Side-chain swaps in a nanobody against HPr

The target is the phosphocarrier protein HPr from a Clostridiales bacterium: MIKRKVTLGGTVPFTAQRAQQLVALANTFSANILLQDRRGSFNGKSLLGVLSLGKLTGLEVTLIAEGMDEEAAVDALTASLESENEPSLT

The starting nanobody, numbered sequentially rather than by an antibody scheme: QVQLQESGGGLVQPGGSLTLSCAASGYTDDDSIDGWFRQAPGKENEGVAAISGDGGIITYADSVKGRFTISRDNAKDTVYLRMNSLKPEDTAIYYCASYAYSEEEGEYGLYWGQGTQVTVSS

All structures and binding effects described here are computed, and however reasonable they look, none has been measured.

Q: What happens if the nanobody swaps A to Y at position 50, I to Y at 57 and Y to L at 99?

A: The variant scores far below the starting design. Originally, A50 and I57 in CDR2 both touch target L47, while Y99 in CDR3 hydrogen-bonds to the backbone of target F14. Leucine lacks that hydroxyl, and tyrosine may crowd position 50, but no reliable pose emerges to test either idea.

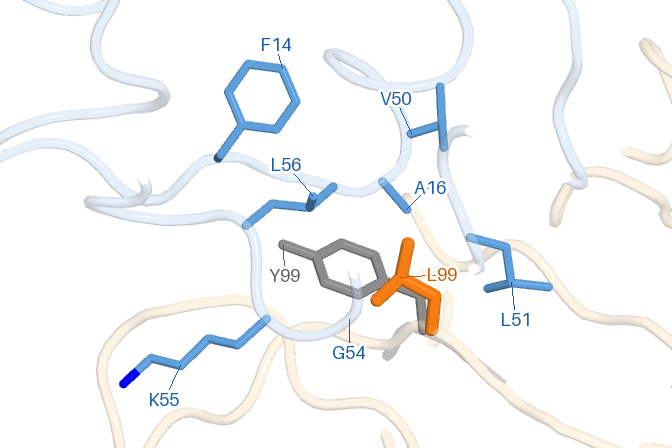
Y to L at 99, overlaid on the earlier pose near target F14, A16 and L56, with the old side chain gray, the new orange and target residues blue. These views use one predicted model apiece and draw its polar contacts as dashes; the text counts only contacts that most of the models share.

Q: How about D to S at position 31, D to L at 34 and T to Y at 59?

A: These swaps are predicted to diminish binding sharply. In the starting design, D31 in CDR1 hydrogen-bonds to the backbone of target A16 and Q17, T59 in CDR2 bonds to that of target L47, and D34 only grazes the target. The variant cannot be placed confidently, so disruption of those bonds is only a guess.

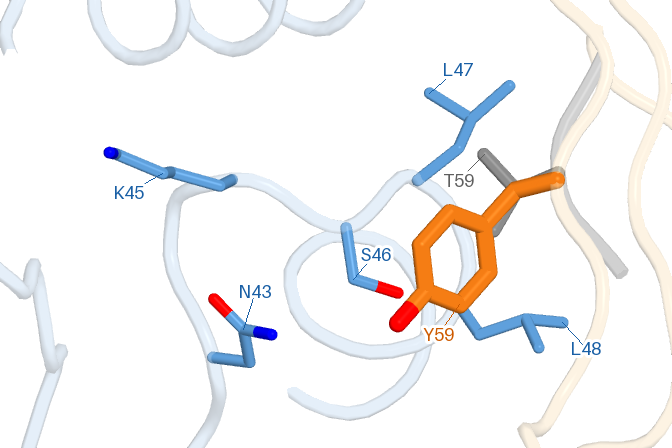
T to Y at 59, with target S46, L47 and L48.

Q: Suppose we swap A to L at position 50 and T to N at 59?

A: The modelled interaction gets weaker. Binder L50 touches the same target leucines as alanine did, L47 and L48. N59, however, gives up threonine's backbone bond and its packing against target S46 and L48. That loss is a plausible cause, though contacts also shift elsewhere and the swaps are not separated.

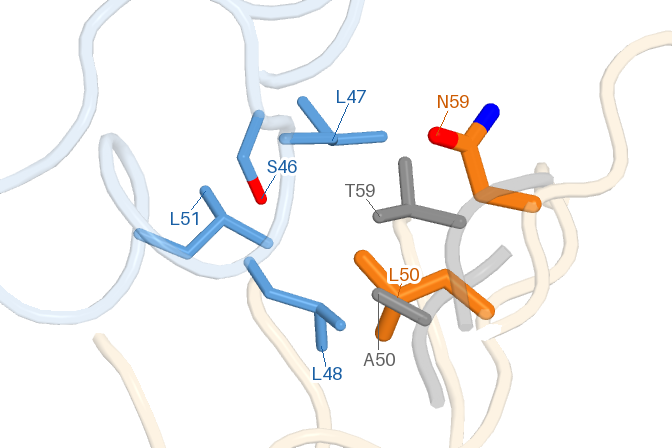
A to L at 50 and T to N at 59, with target S46, L47, L48 and L51.

Q: What comes of T to W at position 59, Y to K at 99 and L to F at 110?

A: The calculation strongly disfavors this variant. It replaces the compact T59 with a bulky ring, puts a charge where Y99 lay against target A16 and L56, and enlarges the CDR3 leucine that met target L51 and G54. Any of these could hurt, and the pose is too uncertain to say which.

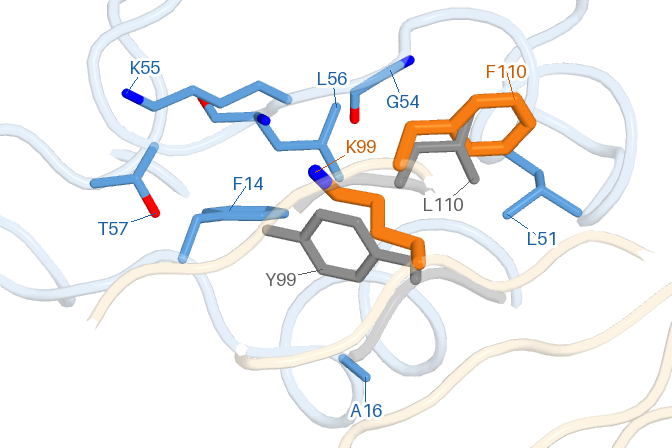
Y to K at 99 and L to F at 110, overlaid on the earlier pose near target F14, L51, G54 and L56.

Q: And D to S at position 31, S to Y at 32 and I to G at 57?

A: This variant scores below the starting design. Binder S31 keeps the backbone bond to target Q17 but loses the one to A16, at a helix start where exposed amides generally welcome a carboxylate. G57 all but lets go of target Q20 and L47, and Y32, like serine, only brushes target A16. Either loss could account for the drop.

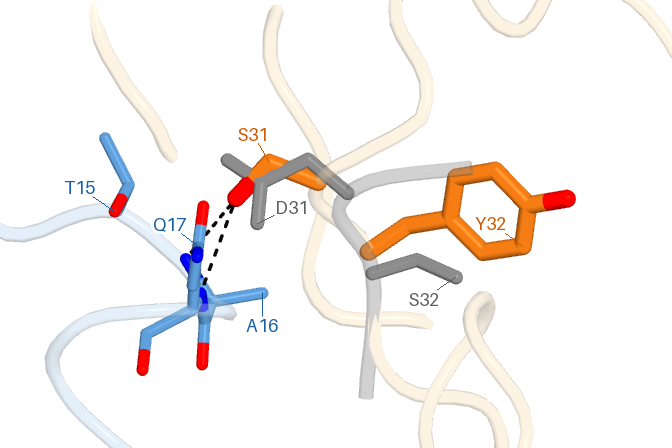
D to S at 31 and S to Y at 32, with target T15, A16 and Q17.

Q: Where do S to Y at position 32, D to N at 34 and I to Y at 57 take us?

A: The calculation sees about the same binding. Binder Y57 keeps target Q20 and L47 and reaches V23 as well, while positions 32 and 34 remain peripheral. Framework F37 loses target L51 as Y99 picks it up. Tyrosine evidently can fit at 57, but the starting design stays the best so far.

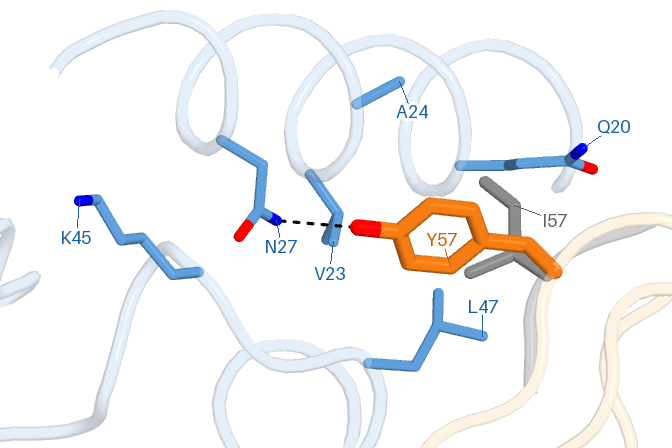
I to Y at 57, with target Q20, V23 and L47.

Q: What about S to V at position 32, G to A at 35 and S to V at 52?

A: The modelled interaction is essentially unchanged. In CDR2, V52 still lies against target Q20 but cannot hydrogen-bond as serine did, and V32 and A35 only skim the target. Binder T59 loses its backbone bond too, while Y99 gains packing against target F14 and L51. The changes may offset each other, so neither lost bond looks indispensable.

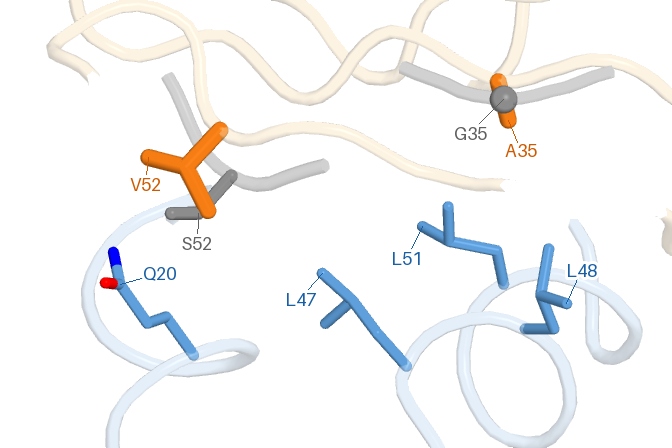
S to V at 52 and G to A at 35, with target Q20, L48 and L51.

Q: How does the nanobody fare with G to S at position 53, Y to G at 99 and Y to H at 108?

A: A large fall in binding is predicted. G53 had scarcely met the target, but Y99 covered target A16 and L56, and Y108 rested on target P13 and T15. Removing one CDR3 ring and shrinking the other may strip away too much surface, although no dependable pose confirms it.

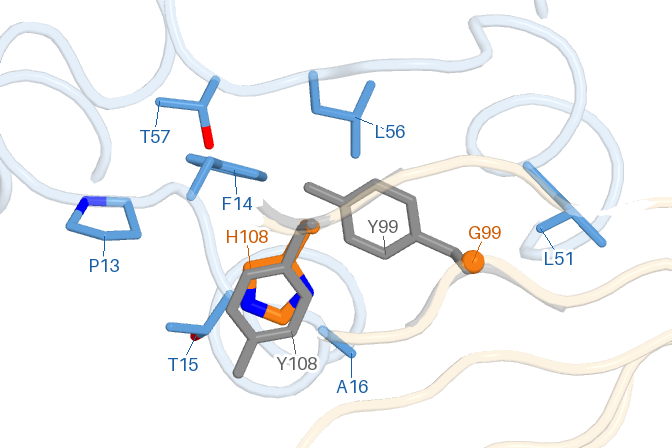
Y to G at 99 and Y to H at 108, overlaid on the earlier pose near target P13, F14, T15 and A16.

Q: What do G to S at position 56 and I to F at 57 do?

A: The variant scores about level with the starting design. Binder F57 holds on to target L47 and trades Q20 for V23, while S56 makes a glancing contact with target Q20. This looks like an even exchange along the helix.

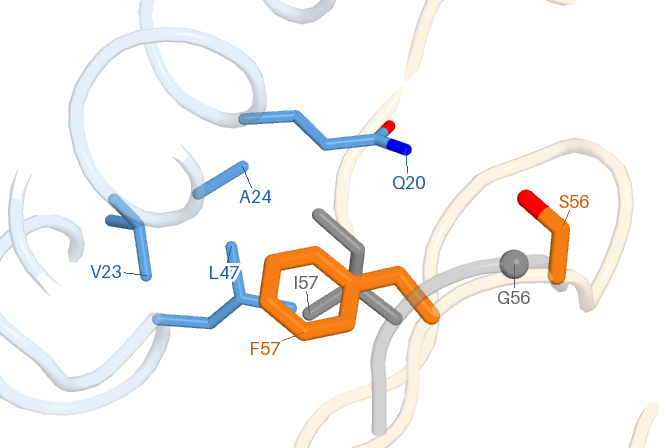
I to F at 57 and G to S at 56, with target Q20, V23 and L47.

Q: And I to F at position 57 alone?

A: Predicted binding again holds steady. The ring retains target Q20 and L47 and extends to V23 and A24, and binder Y99 adds packing with target F14. Touching more residues does not automatically improve a design, and the starting sequence remains our reference.

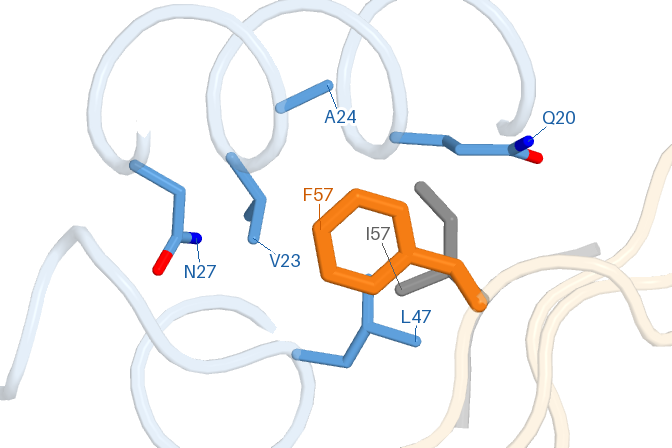
I to F at 57, with target Q20, V23, A24 and L47.

Q: What if we swap I to L at position 33, T to F at 59 and L to A at 110?

A: The modelled interaction gets much weaker. I33 in CDR1 had nestled among target A16, L47 and L51, where even an isomer might fit differently. F59 has no hydroxyl for the backbone bond, and A110 has less reach toward target L51 and G54. Without a trustworthy pose, these remain suspicions.

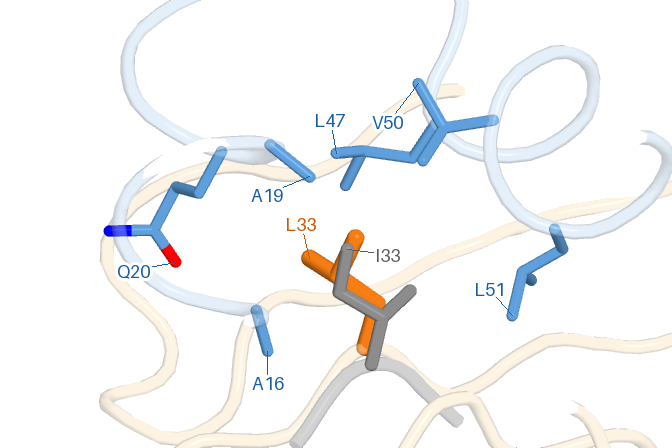
I to L at 33, with target A16, L47 and L51.

Q: What is the effect of E to D at position 107?

A: The swap is predicted to boost binding, and this variant becomes the best design so far. Glutamate at this CDR3 position already formed a salt bridge with target K55. Aspartate keeps it while also packing against target T57 and hydrogen-bonding to it, and neighboring binder Y108 gains target A16. The shorter side chain seems to place the same charge where it can serve both loop residues.

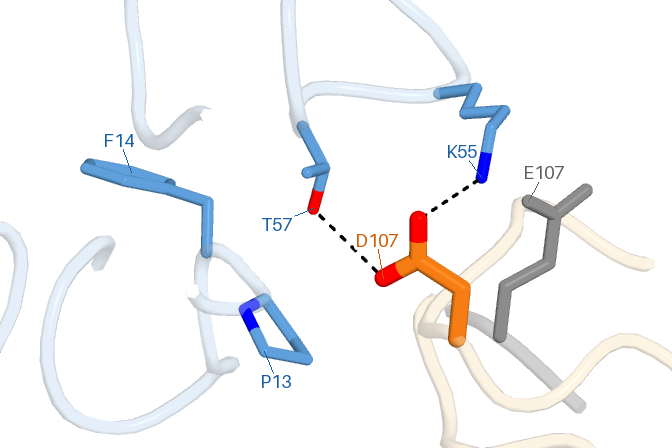
E to D at 107, with target K55 and T57.

Q: With D107 in place, what follows from T to L at position 59, E to W at 105 and Y to Q at 108?

A: The variant scores far below the best design so far and has no convincing pose. E105 had no stable contact, but the other swaps remove the hydroxyl of T59 and the ring lying on target P13, T15 and A16. Those are reasonable suspects, though neither is isolated.

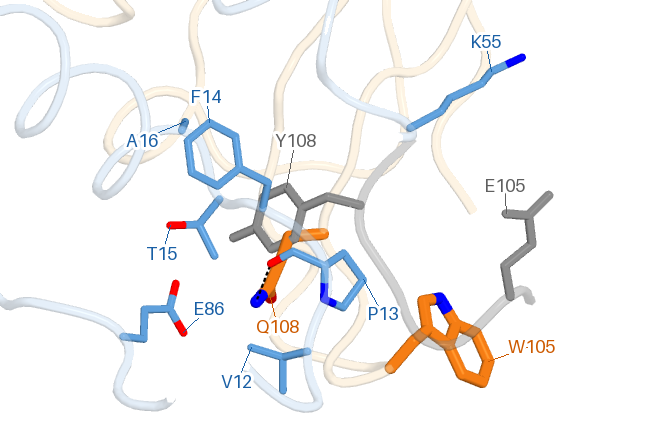
Y to Q at 108 and E to W at 105, with target P13, T15, A16 and K55.

Q: How about S to Q at position 52, I to F at 57 and D to N at 107?

A: The calculation disfavors this combination. Binder Q52 packs against target Q20, and F57 again spreads to V23 and A24. But uncharged N107 loses both the salt bridge to target K55 and the hydrogen bond to T57. Since F57 was neutral earlier, the missing charge is the likeliest explanation, with Q52 not ruled out.

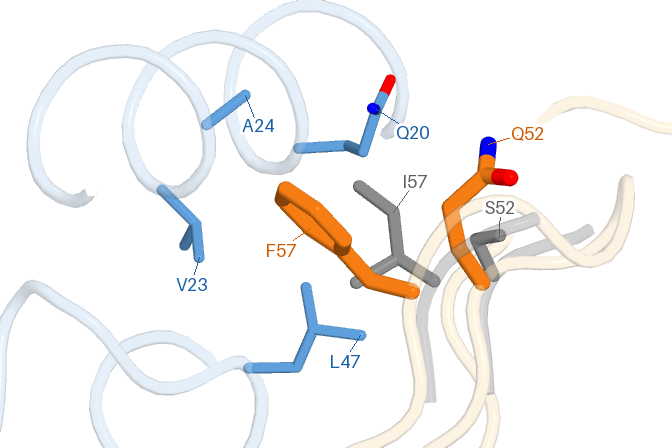
I to F at 57 and S to Q at 52, with target Q20, V23, A24 and L47.

Q: What happens with D to E at position 31, S to Y at 52 and L to Y at 110?

A: These swaps are predicted to diminish binding greatly. All of them add bulk: E31 lengthens the side chain that bonded to target A16 and Q17, and rings arrive where serine grazed target Q20 and leucine met L51 and G54. Crowding is conceivable, but the model settles on no clear pose.

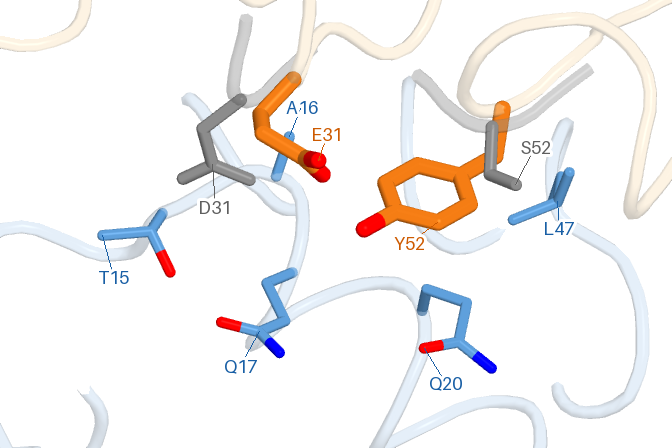
S to Y at 52 and D to E at 31, with target A16, Q17, Q20 and L47.

Q: Suppose we swap A to G at position 50 and I to L at 57?

A: The modelled interaction gets stronger, and both swaps join D107 in the best design so far. Binder G50 largely withdraws from target L47 and L48, L57 adds target V23 to Q20 and L47, and I33 now reaches Q20. Aromatic residues at 57 also reached V23 without benefit, so that contact alone is an unlikely explanation. Perhaps the pair lets the surfaces settle together better.

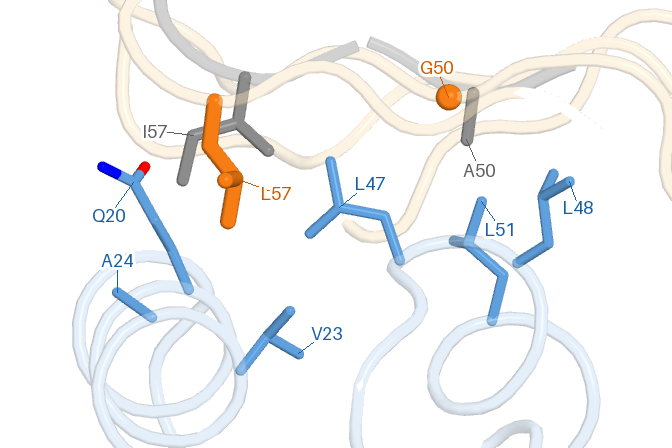
I to L at 57 and A to G at 50, with target Q20, V23, L47 and L48.

Q: What comes of S to R at position 32, G to P at 106 and L to V at 110?

A: The variant scores above the best design so far, and all three swaps carry forward. Their contacts do not explain why: R32 still only brushes target A16, P106 has no lasting contact, and V110 keeps target G54 but loses L51. Proline might stiffen CDR3 in a useful shape, but no swap can be credited individually.

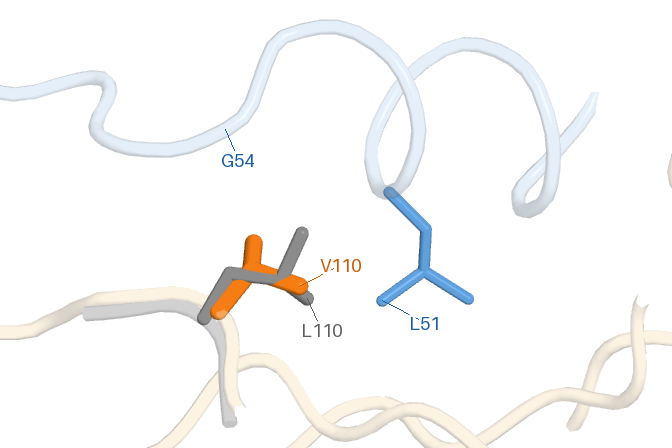
L to V at 110, with target L51 and G54.

Q: On this background, what does Y to L at position 99 do by itself?

A: It is disfavored by the calculation, so tyrosine stays. Leucine still touches target A16 but loses L56 and the hydrogen bond to the F14 backbone. The position appears to need tyrosine's long ring and hydroxyl, consistent with the poor showing of the earlier variants carrying leucine, lysine or glycine here.

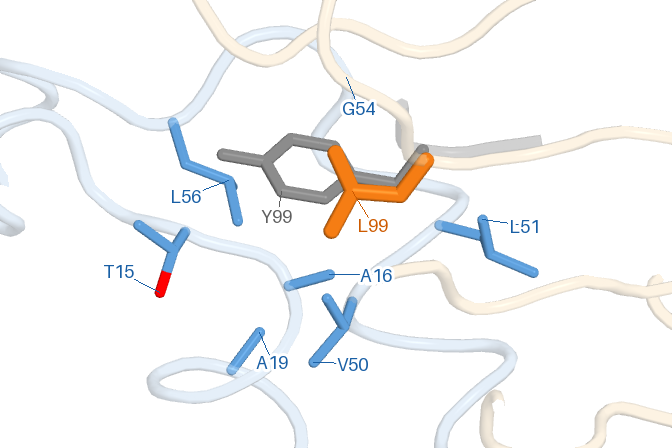
Y to L at 99, with target A16 and L56.

The best design overall carries R32, G50, L57, P106, D107 and V110, and scores far above the start, with a confidently predicted interface: QVQLQESGGGLVQPGGSLTLSCAASGYTDDDRIDGWFRQAPGKENEGVAGISGDGGLITYADSVKGRFTISRDNAKDTVYLRMNSLKPEDTAIYYCASYAYSEEEPDYGVYWGQGTQVTVSS

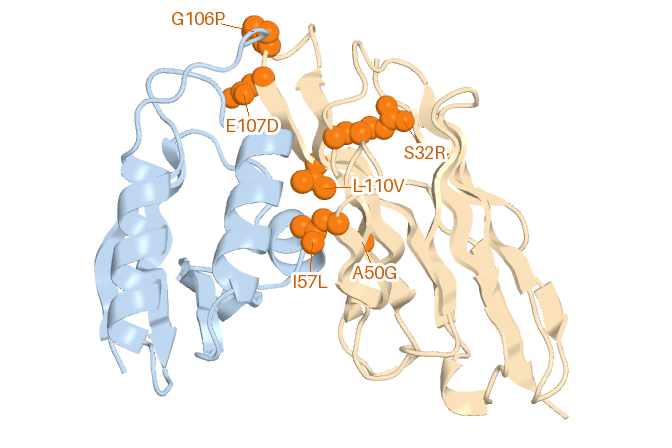
The whole final complex, with the target pale blue, the binder pale orange and side chains that differ from the start as orange spheres.

What, then, does this target want? The predictions favor nonpolar cover for its helical surface: binder I33 against target A16, A19, L47 and L51, framework F37 against L48 and L51, and L57 against Q20, V23 and L47. Leucine at 57 is favored together with glycine at 50, and valine suffices at 110 beside target G54.

Around that patch, they favor precisely placed polar groups. Binder D31, T59 and Y99 bond to the target backbone at Q17, L47 and F14, respectively, and S52 bonds to Q20, though valine is tolerated there. Binder Y108 lays its ring on target P13, T15 and A16. Aspartate at 107 engages target K55 and T57, and binder E105 also pairs with K55 in the final model.

The predictions argue against giving up tyrosine at 99 and, less directly, the charge at 107. Replacing D31, T59 or Y108, or putting larger residues at 50 or rings at 110, also fares poorly, though only ever alongside other swaps. A ring at 57 brings no predicted gain, so a well-placed side chain seems to count for more than a big one.